Fitting a nanobody to a helical surface of rings and charges

A surface that mixes greasy side chains with charged ones asks two things of a binder: cover the nonpolar parts closely, and leave each charge with water or a suitable partner. This site on Coil containing protein, from Burkholderiaceae, poses that problem across its helices and a connecting loop.

Target sequence: MNHRQLEKDIEHLEHVITRISGEDRIPLAYWRSRVDSVLTAELVPSQAQRVKRLNEALQALEARTKRIE

Starting nanobody: QVQLVESGGGLVQAGGSLRLSCAASGFPSTDTITAWFRRAPGKEREFVAAIDVTFDYEYYTDSVKGRFTISRDHAKNTVSLQMNSLRPEDTAVYYCARIIFRLGGQKYQINAYWGQGTRVTVSA

Co-folded model of the target and the binder:
Amino acid sequence: MNHRQLEKDIEHLEHVITRISGEDRIPLAYWRSRVDSVLTAELVPSQAQRVKRLNEALQALEARTKRIE
Amino acid sequence: QVQLVESGGGLVQAGGSLRLSCAASGFPSTDTITAWFRRAPGKEREFVAAIDVTFDYEYYTDSVKGRFTISRDHAKNTVSLQMNSLRPEDTAVYYCARIIFRLGGQKYQINAYWGQGTRVTVSA
């Protein structure tokens, strides 16, 4: 995976995570899969912390969506 | 002016194949997801598959995984959905959508654009 492409994907996800909800047309499972792909990449320490925060934000959104059921 | 046009729908027997295409025009930028949705009679529209061309990332709903393949033809600016091993429950109107992510001022915006749909009927 290209390092510049990985940085772009992380930056994109950081913007998107603040705007998505369980009611969006694209399912949360899609976004979970995207975040998981960057979690498994070879990350530099600064990227690892950002991806950890992304994962935590997504987990919170997933938990909120389940409670609304 | 933004436009999405689906094609390739039709009538096919169970076990058969169809290839849907989504032609896009008038879209200004990259950072997009192209997705396919479908609506069966009497049901809500459901997600089928998506591709993010920037990252060559594909995602499929469980019911079509292994049978459907989403792909992009960069030369024709089209996204295709190859549907194999079709079943009667795949009968629906299939919609192409383009999801655009834009930084507008201080806020990140998500906009969706939709085609008019192409009908797929799978007979037993």

All structures here are modeled, and each verdict on binding is a prediction from a computed interface rather than a measurement. Numbering runs sequentially along each chain, without an antibody scheme.

In the starting model, the nanobody's CDR1 and CDR2 loops meet the region around target Tyr30, while CDR3 lies along the helix bearing target His12 and Arg19. Framework residues touch the target's loop. Each candidate mutates the current lead, the best nanobody so far, which is initially the starting design.

Tyr108→Trp in CDR3 is strongly disfavored by the calculation. The tyrosine hydrogen-bonds to target His12, rests against His12, His15 and Val16, and bonds through its backbone to Arg19. The larger indole may not fit there, but the candidate has no reliable pose to confirm this.

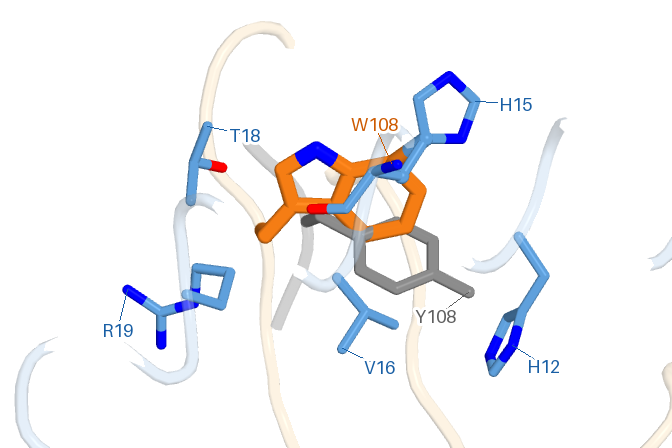
Tyr108→Trp near target His12, His15, Val16 and Arg19, with the old side chain gray, the new one orange and target residues blue. Each close-up shows one of several predicted models, with close polar atoms joined by dashes; the text follows the consensus of the predictions, so the two can differ.

Tyr57→Ser in CDR2 is predicted to weaken binding greatly. The tyrosine covers target Tyr30, Ser33 and Arg34 and hydrogen-bonds to Ser33. Serine's placement is uncertain, but keeping a hydroxyl probably cannot make up for losing the ring.

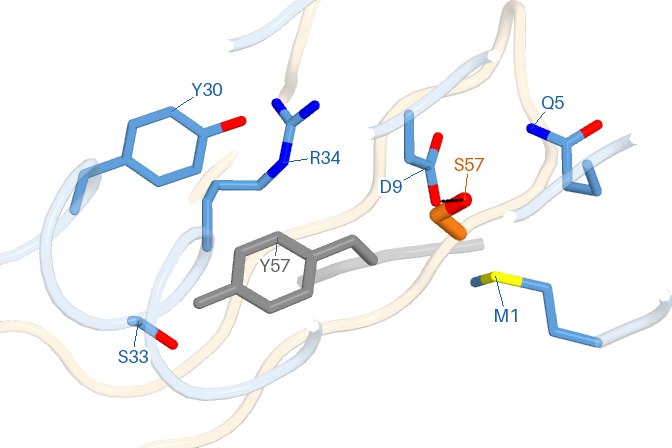
Tyr57→Ser beside target Tyr30, Ser33 and Arg34.

Phe55→Tyr, also in CDR2, is inferior by the score. Phenylalanine lies against target Gln5, Lys8 and Asp9. An added hydroxyl might seem suited to such polar neighbors, and with no dependable pose, the contacts leave the loss unexplained.

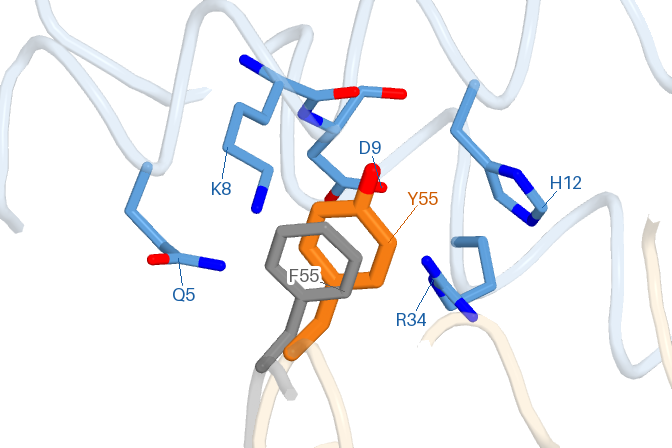
Phe55→Tyr, overlaid on the lead's pose, near target Gln5, Lys8 and Asp9.

With Tyr57→Trp, the nanobody is expected to be a much weaker binder. No convincing arrangement replaces tyrosine's fit against target Tyr30, Ser33 and Arg34. Since serine also fares badly, this position seems to need a ring of a particular size.

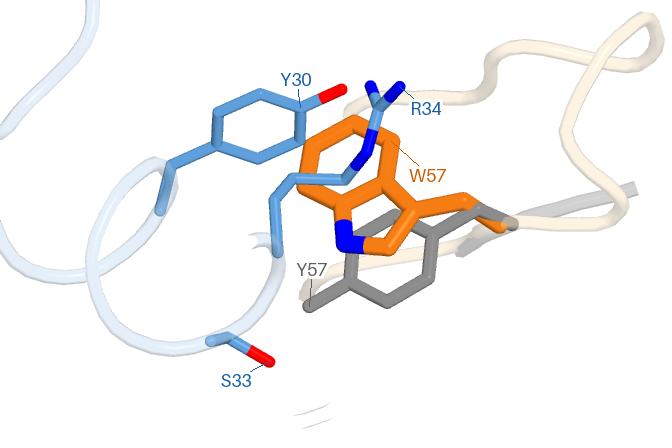
Tyr57→Trp, overlaid on the lead's pose, with target Tyr30, Ser33 and Arg34.

Tyr108→Ala is predicted to be deleterious. A methyl group can neither hydrogen-bond to target His12 nor cover His15 and Val16 as a ring does. That is the likely cost, although the new geometry is unresolved.

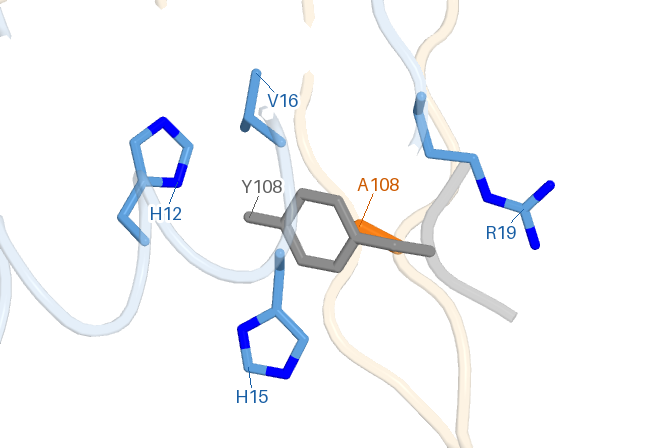
Tyr108→Ala, overlaid on the lead's pose, facing target His12, His15, Val16 and Arg19.

Together, Phe55→Tyr, Phe101→His and Lys107→Glu are disfavored by the calculation. In CDR3, Phe101 touches target His12, Val16 and Trp31, while Lys107 sits near the like-charged target Arg19. Glutamate could relieve that repulsion, but histidine makes a greasy contact more polar, and Phe55→Tyr is already unfavorable alone. No trustworthy pose emerges.

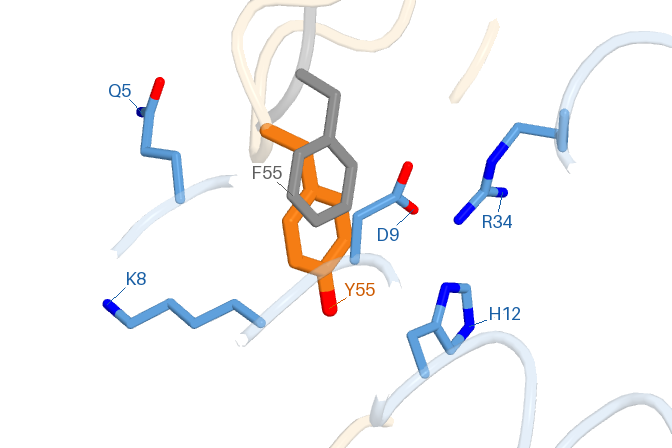
Phe55→Tyr from this combination, near target Gln5, Lys8 and Asp9.

Ile33→Leu in CDR1 is predicted to weaken binding. Isoleucine nestles against target Ile26, Tyr30 and Trp31. Leucine is similarly greasy but branches differently, so shape may matter here, though the model cannot place it reliably.

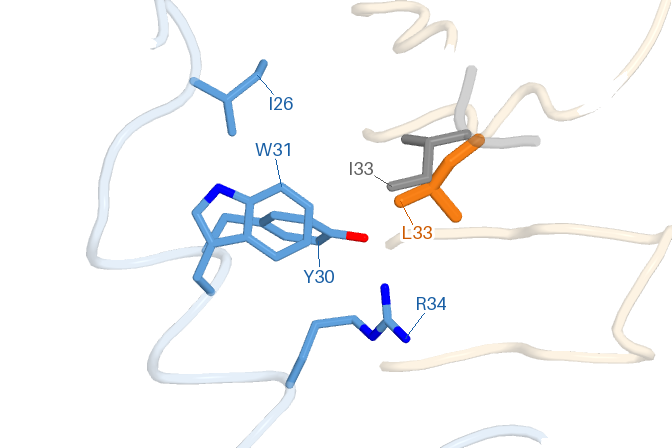
Ile33→Leu among target Ile26, Tyr30 and Trp31.

Tyr57→Phe is predicted to be neutral. The hydrogen bond to target Ser33 disappears, but the ring still lies against Tyr30, Ser33 and Arg34. This suggests that the ring matters more than its hydroxyl. The current lead keeps tyrosine.

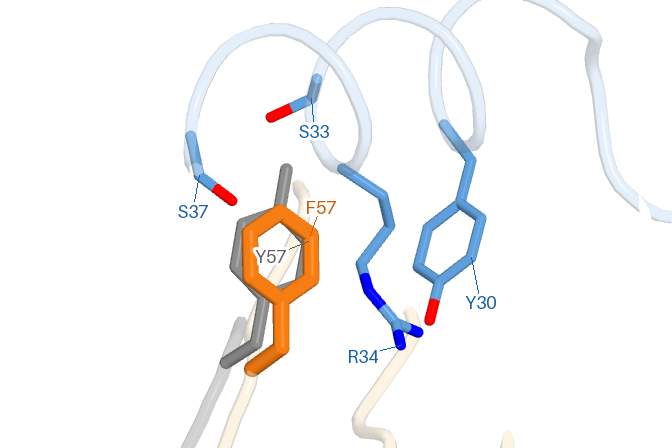
Tyr57→Phe with target Tyr30, Ser33, Arg34 and Ser37.

The candidate carrying Asp52→Gly, Tyr59→Val and Phe101→Leu is inferior by the score. In CDR2, Asp52 forms a salt bridge with target Arg34, and Tyr59 covers target Ala29, Tyr30 and Ser33. The mutations remove that charge and two rings at once, leaving an uncertain pose and no single culprit.

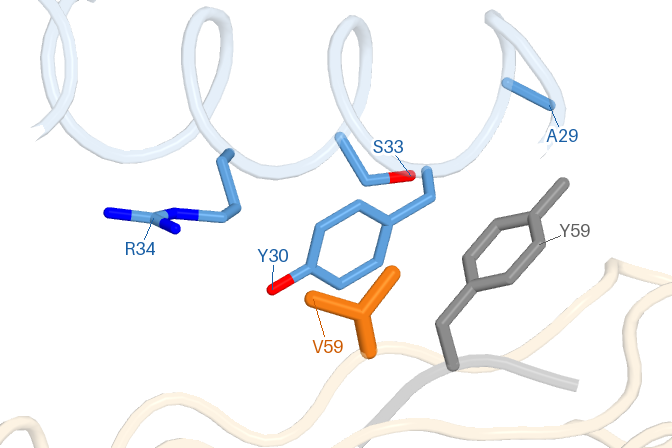
Tyr59→Val beside target Ala29, Tyr30 and Ser33.

Combining Phe55→Ser, Tyr59→Ile and Ile99→Asp is predicted to be deleterious. Two CDR2 rings go, and the greasy contact between CDR3's Ile99 and target Ile26 is traded for a charged group. Burying a carboxylate could be costly, but the pose is unsettled and the effects cannot be separated.

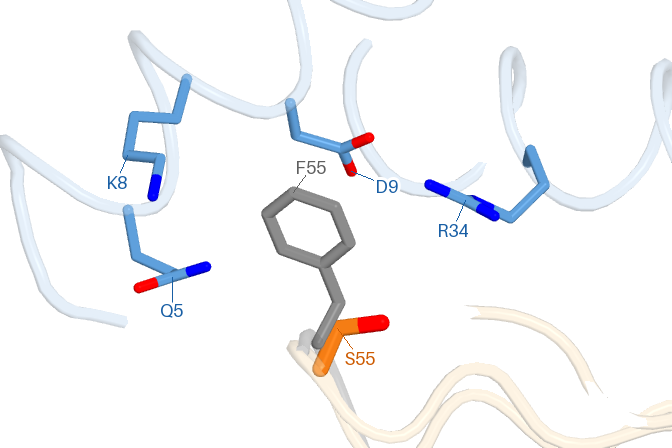
Phe55→Ser, overlaid on the lead's pose, near target Gln5, Lys8 and Asp9.

Tyr59→Ala alone is far inferior by the score. Alanine is probably too short to replace the ring over target Ala29, Tyr30 and Ser33. Even without a clear pose, this single mutation points to Tyr59 as an important support.

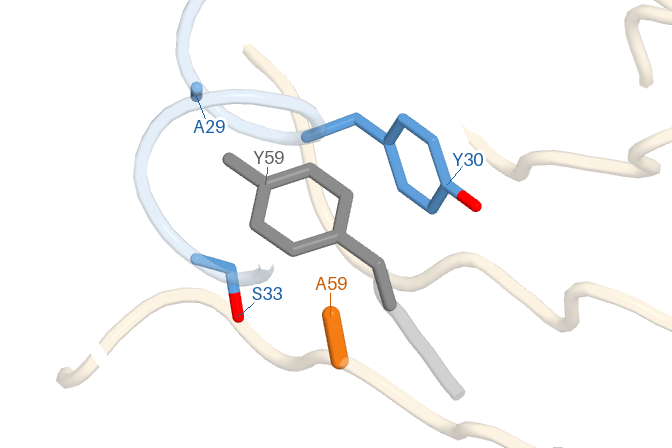
Tyr59→Ala facing target Ala29, Tyr30 and Ser33.

Asp52→Arg, Phe55→Leu and Tyr59→Arg are jointly predicted to weaken binding sharply. The acidic partner of target Arg34 becomes a like charge, and two contacting rings are lost. Repulsion and poorer packing are both plausible, though no firm model shows either. The starting design remains the current lead.

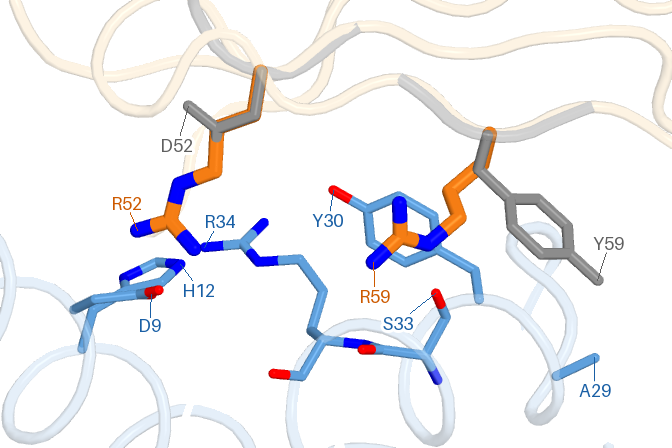
Tyr59→Arg and Asp52→Arg, overlaid on the lead's pose, with target Tyr30, Ser33 and Arg34.

Asp31→Arg in CDR1 is predicted to strengthen binding. Aspartate has no persistent contact with the target, whereas arginine lies against target His12 and hydrogen-bonds to it. The longer side chain seems to add a contact while sparing the existing ones. This candidate becomes the current lead.

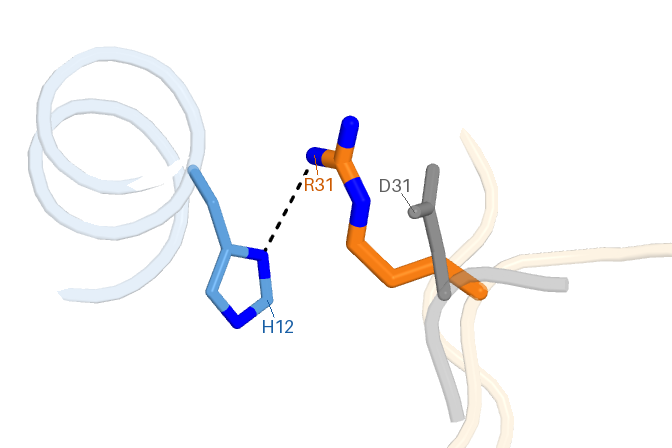
Asp31→Arg next to target His12.

Adding Thr34→Asn, Thr54→Asp and Phe55→Ser is strongly favored by the calculation. In CDR2, position 54 trades a backbone hydrogen bond with target Gln5 for a salt bridge with Lys8. Ser55 touches only target Gln5, giving up the ring's contacts with Lys8 and Asp9. Binder position 34, in CDR1, has no lasting target contact before or after.

Meanwhile, binder Arg31 shifts its hydrogen bond from target His12 to the backbone of Lys8. Charge pairing and a small polar neighbor may suit this polar stretch of helix, but none of the mutations is tested alone. All three join Arg31 in the current lead.

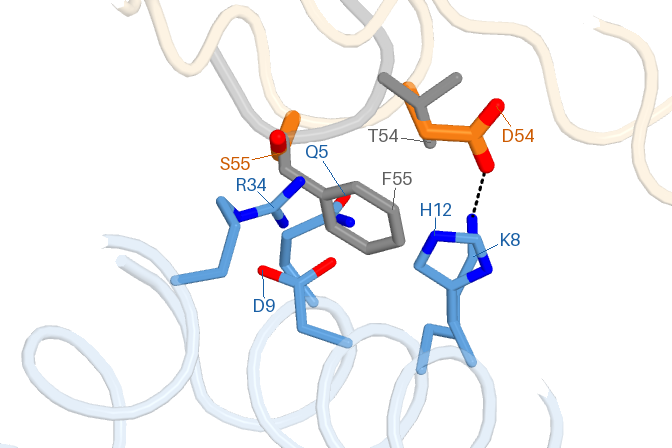
Phe55→Ser and Thr54→Asp near target Gln5, Lys8 and Asp9.

Tyr108→Phe is expected to give a much weaker binder than this new lead. The ring still meets target His15, Val16 and Arg19, but the hydrogen bonds to His12 and Arg19 vanish. Binder Arg31 and Asp54 also lose their bonds to target Lys8. The hydroxyl may therefore help position the wider interface.

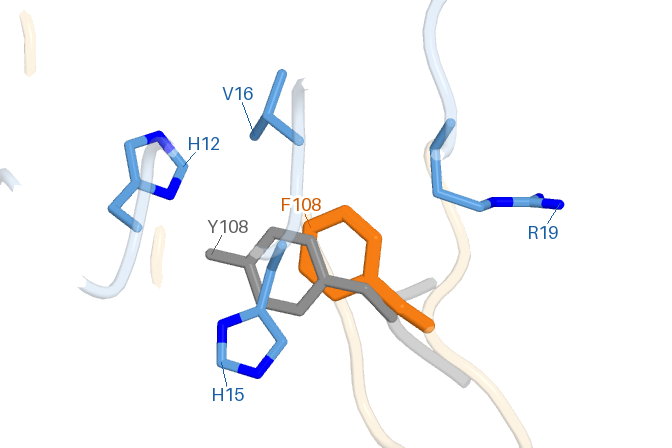
Tyr108→Phe with target His12, His15, Val16 and Arg19.

The combination of Ile99→Phe, Tyr108→Phe and Ile110→Arg is inferior by the score. Phe99 reaches target Arg25 as well as Ile26. Where Ile110 only grazes target Arg19 and Ile20, arginine bonds to the Arg19 backbone and pairs with target Asp24. Yet position 108 again loses its hydrogen bonds, Asp54 loses its salt bridge, and Phe101 leaves target His12. These losses apparently outweigh the gains.

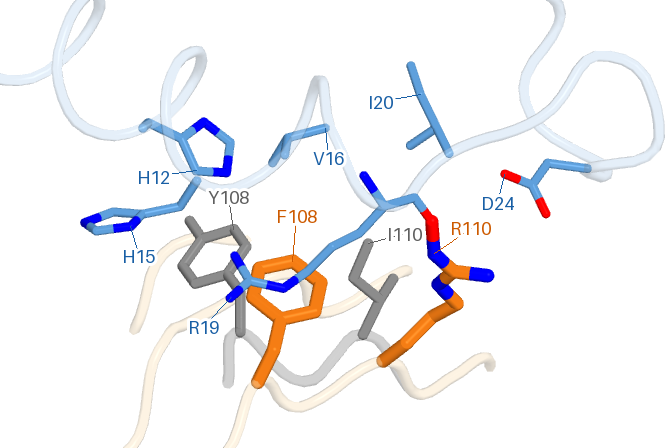
Tyr108→Phe and Ile110→Arg near target His12, Arg19, Ile20 and Asp24.

Tyr57→Phe, now made in the current lead, again leaves the score about level. Hydrogen bonds to target Ser33 go, as does Tyr108's packing against target Arg19, but the new ring keeps its neighbors and also touches target Ser37. This hydroxyl again looks dispensable, and the mutation is not carried forward.

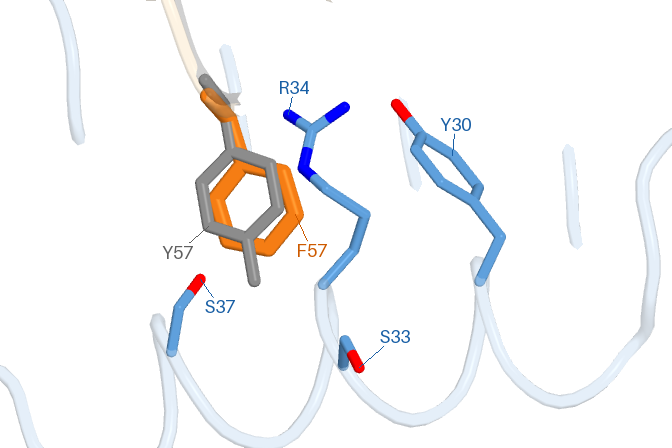
Tyr57→Phe beside target Tyr30, Ser33, Arg34 and Ser37.

Ile33→Thr, Ile99→Arg and Phe101→Trp together are predicted to be highly deleterious. The original side chains cover a largely nonpolar patch including target Val16, Ile26, Tyr30 and Trp31. Introducing polarity, charge and bulk at once probably disrupts that fit, although no credible pose shows how.

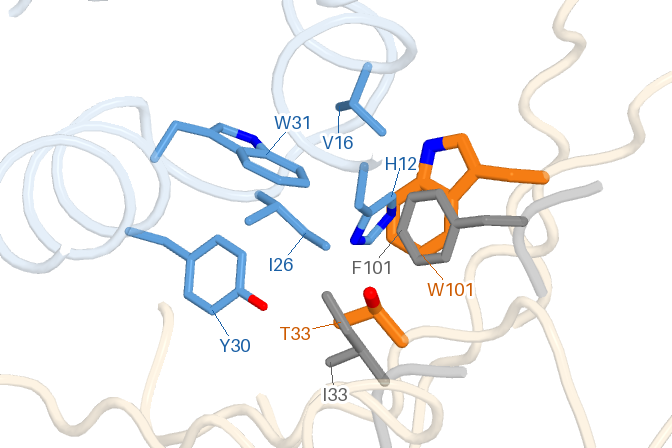
Phe101→Trp and Ile33→Thr among target His12, Val16, Ile26, Tyr30 and Trp31.

A candidate with Arg31→Phe, Phe101→Tyr and Tyr108→Glu is heavily disfavored by the calculation. Phe31 touches target His12 and His15 but lacks arginine's hydrogen bond to Lys8 and salt bridge with Asp9. Tyr101 exchanges target His12 for Arg19 and hydrogen-bonds to Asp24, while Glu108 makes no sustained contact. Losing Tyr108 probably contributes, given the single mutations there.

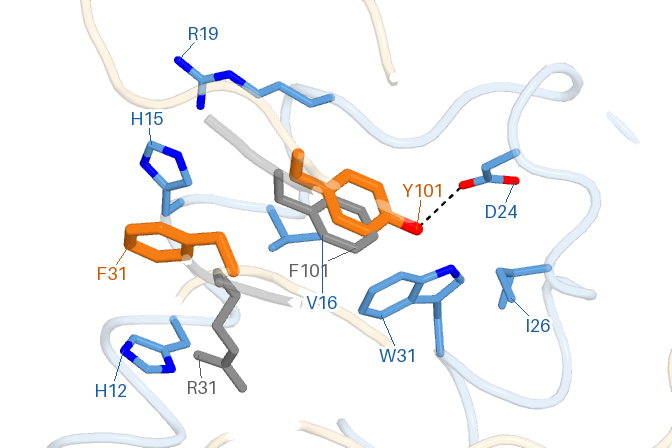
Phe101→Tyr and Arg31→Phe, with the lead overlaid on the new pose, near target His12, His15, Arg19 and Asp24.

The best design overall carries Asp31→Arg, Thr34→Asn, Thr54→Asp and Phe55→Ser. Its interface is modeled with confidence, and it is expected to be a much stronger binder than the start.

Final nanobody: QVQLVESGGGLVQAGGSLRLSCAASGFPSTRTINAWFRRAPGKEREFVAAIDVDSDYEYYTDSVKGRFTISRDHAKNTVSLQMNSLRPEDTAVYYCARIIFRLGGQKYQINAYWGQGTRVTVSA

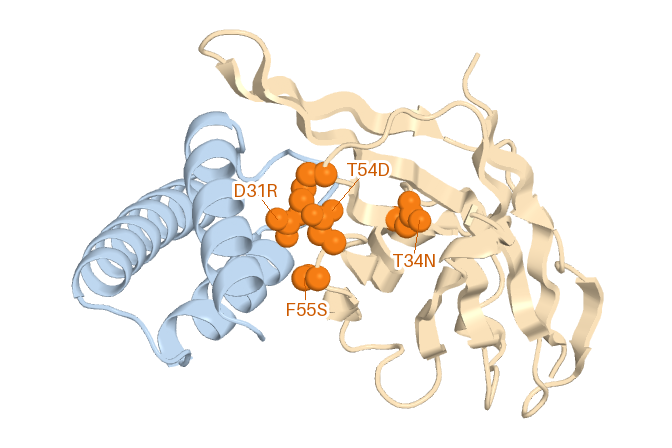
The whole final complex, with the target pale blue, the binder pale orange and side chains that differ from the start as orange spheres.

For this target, the predictions favor a closely fitted aromatic core. Binder position 108 calls for tyrosine, with its hydrogen bond to target His12. Position 57 takes tyrosine or phenylalanine, and Tyr59 joins it over target Tyr30 and Ser33. Binder Ile33, Ile99 and Phe101 cover the nonpolar patch, though the evidence for the latter two comes only from combined mutations.

Around that core, the predictions favor polar partners: Arg31 reaching target Lys8, Asp9 and His12, and, as part of a group of mutations, Asp54 pairing with target Lys8 beside a small Ser55. Binder Asp52 retains its salt bridge to target Arg34. The calculations argue against shrinking the key tyrosines, putting tryptophan at 57 or 108, changing the branching at 33, or gaining new contacts at the expense of Tyr108's hydrogen bonds.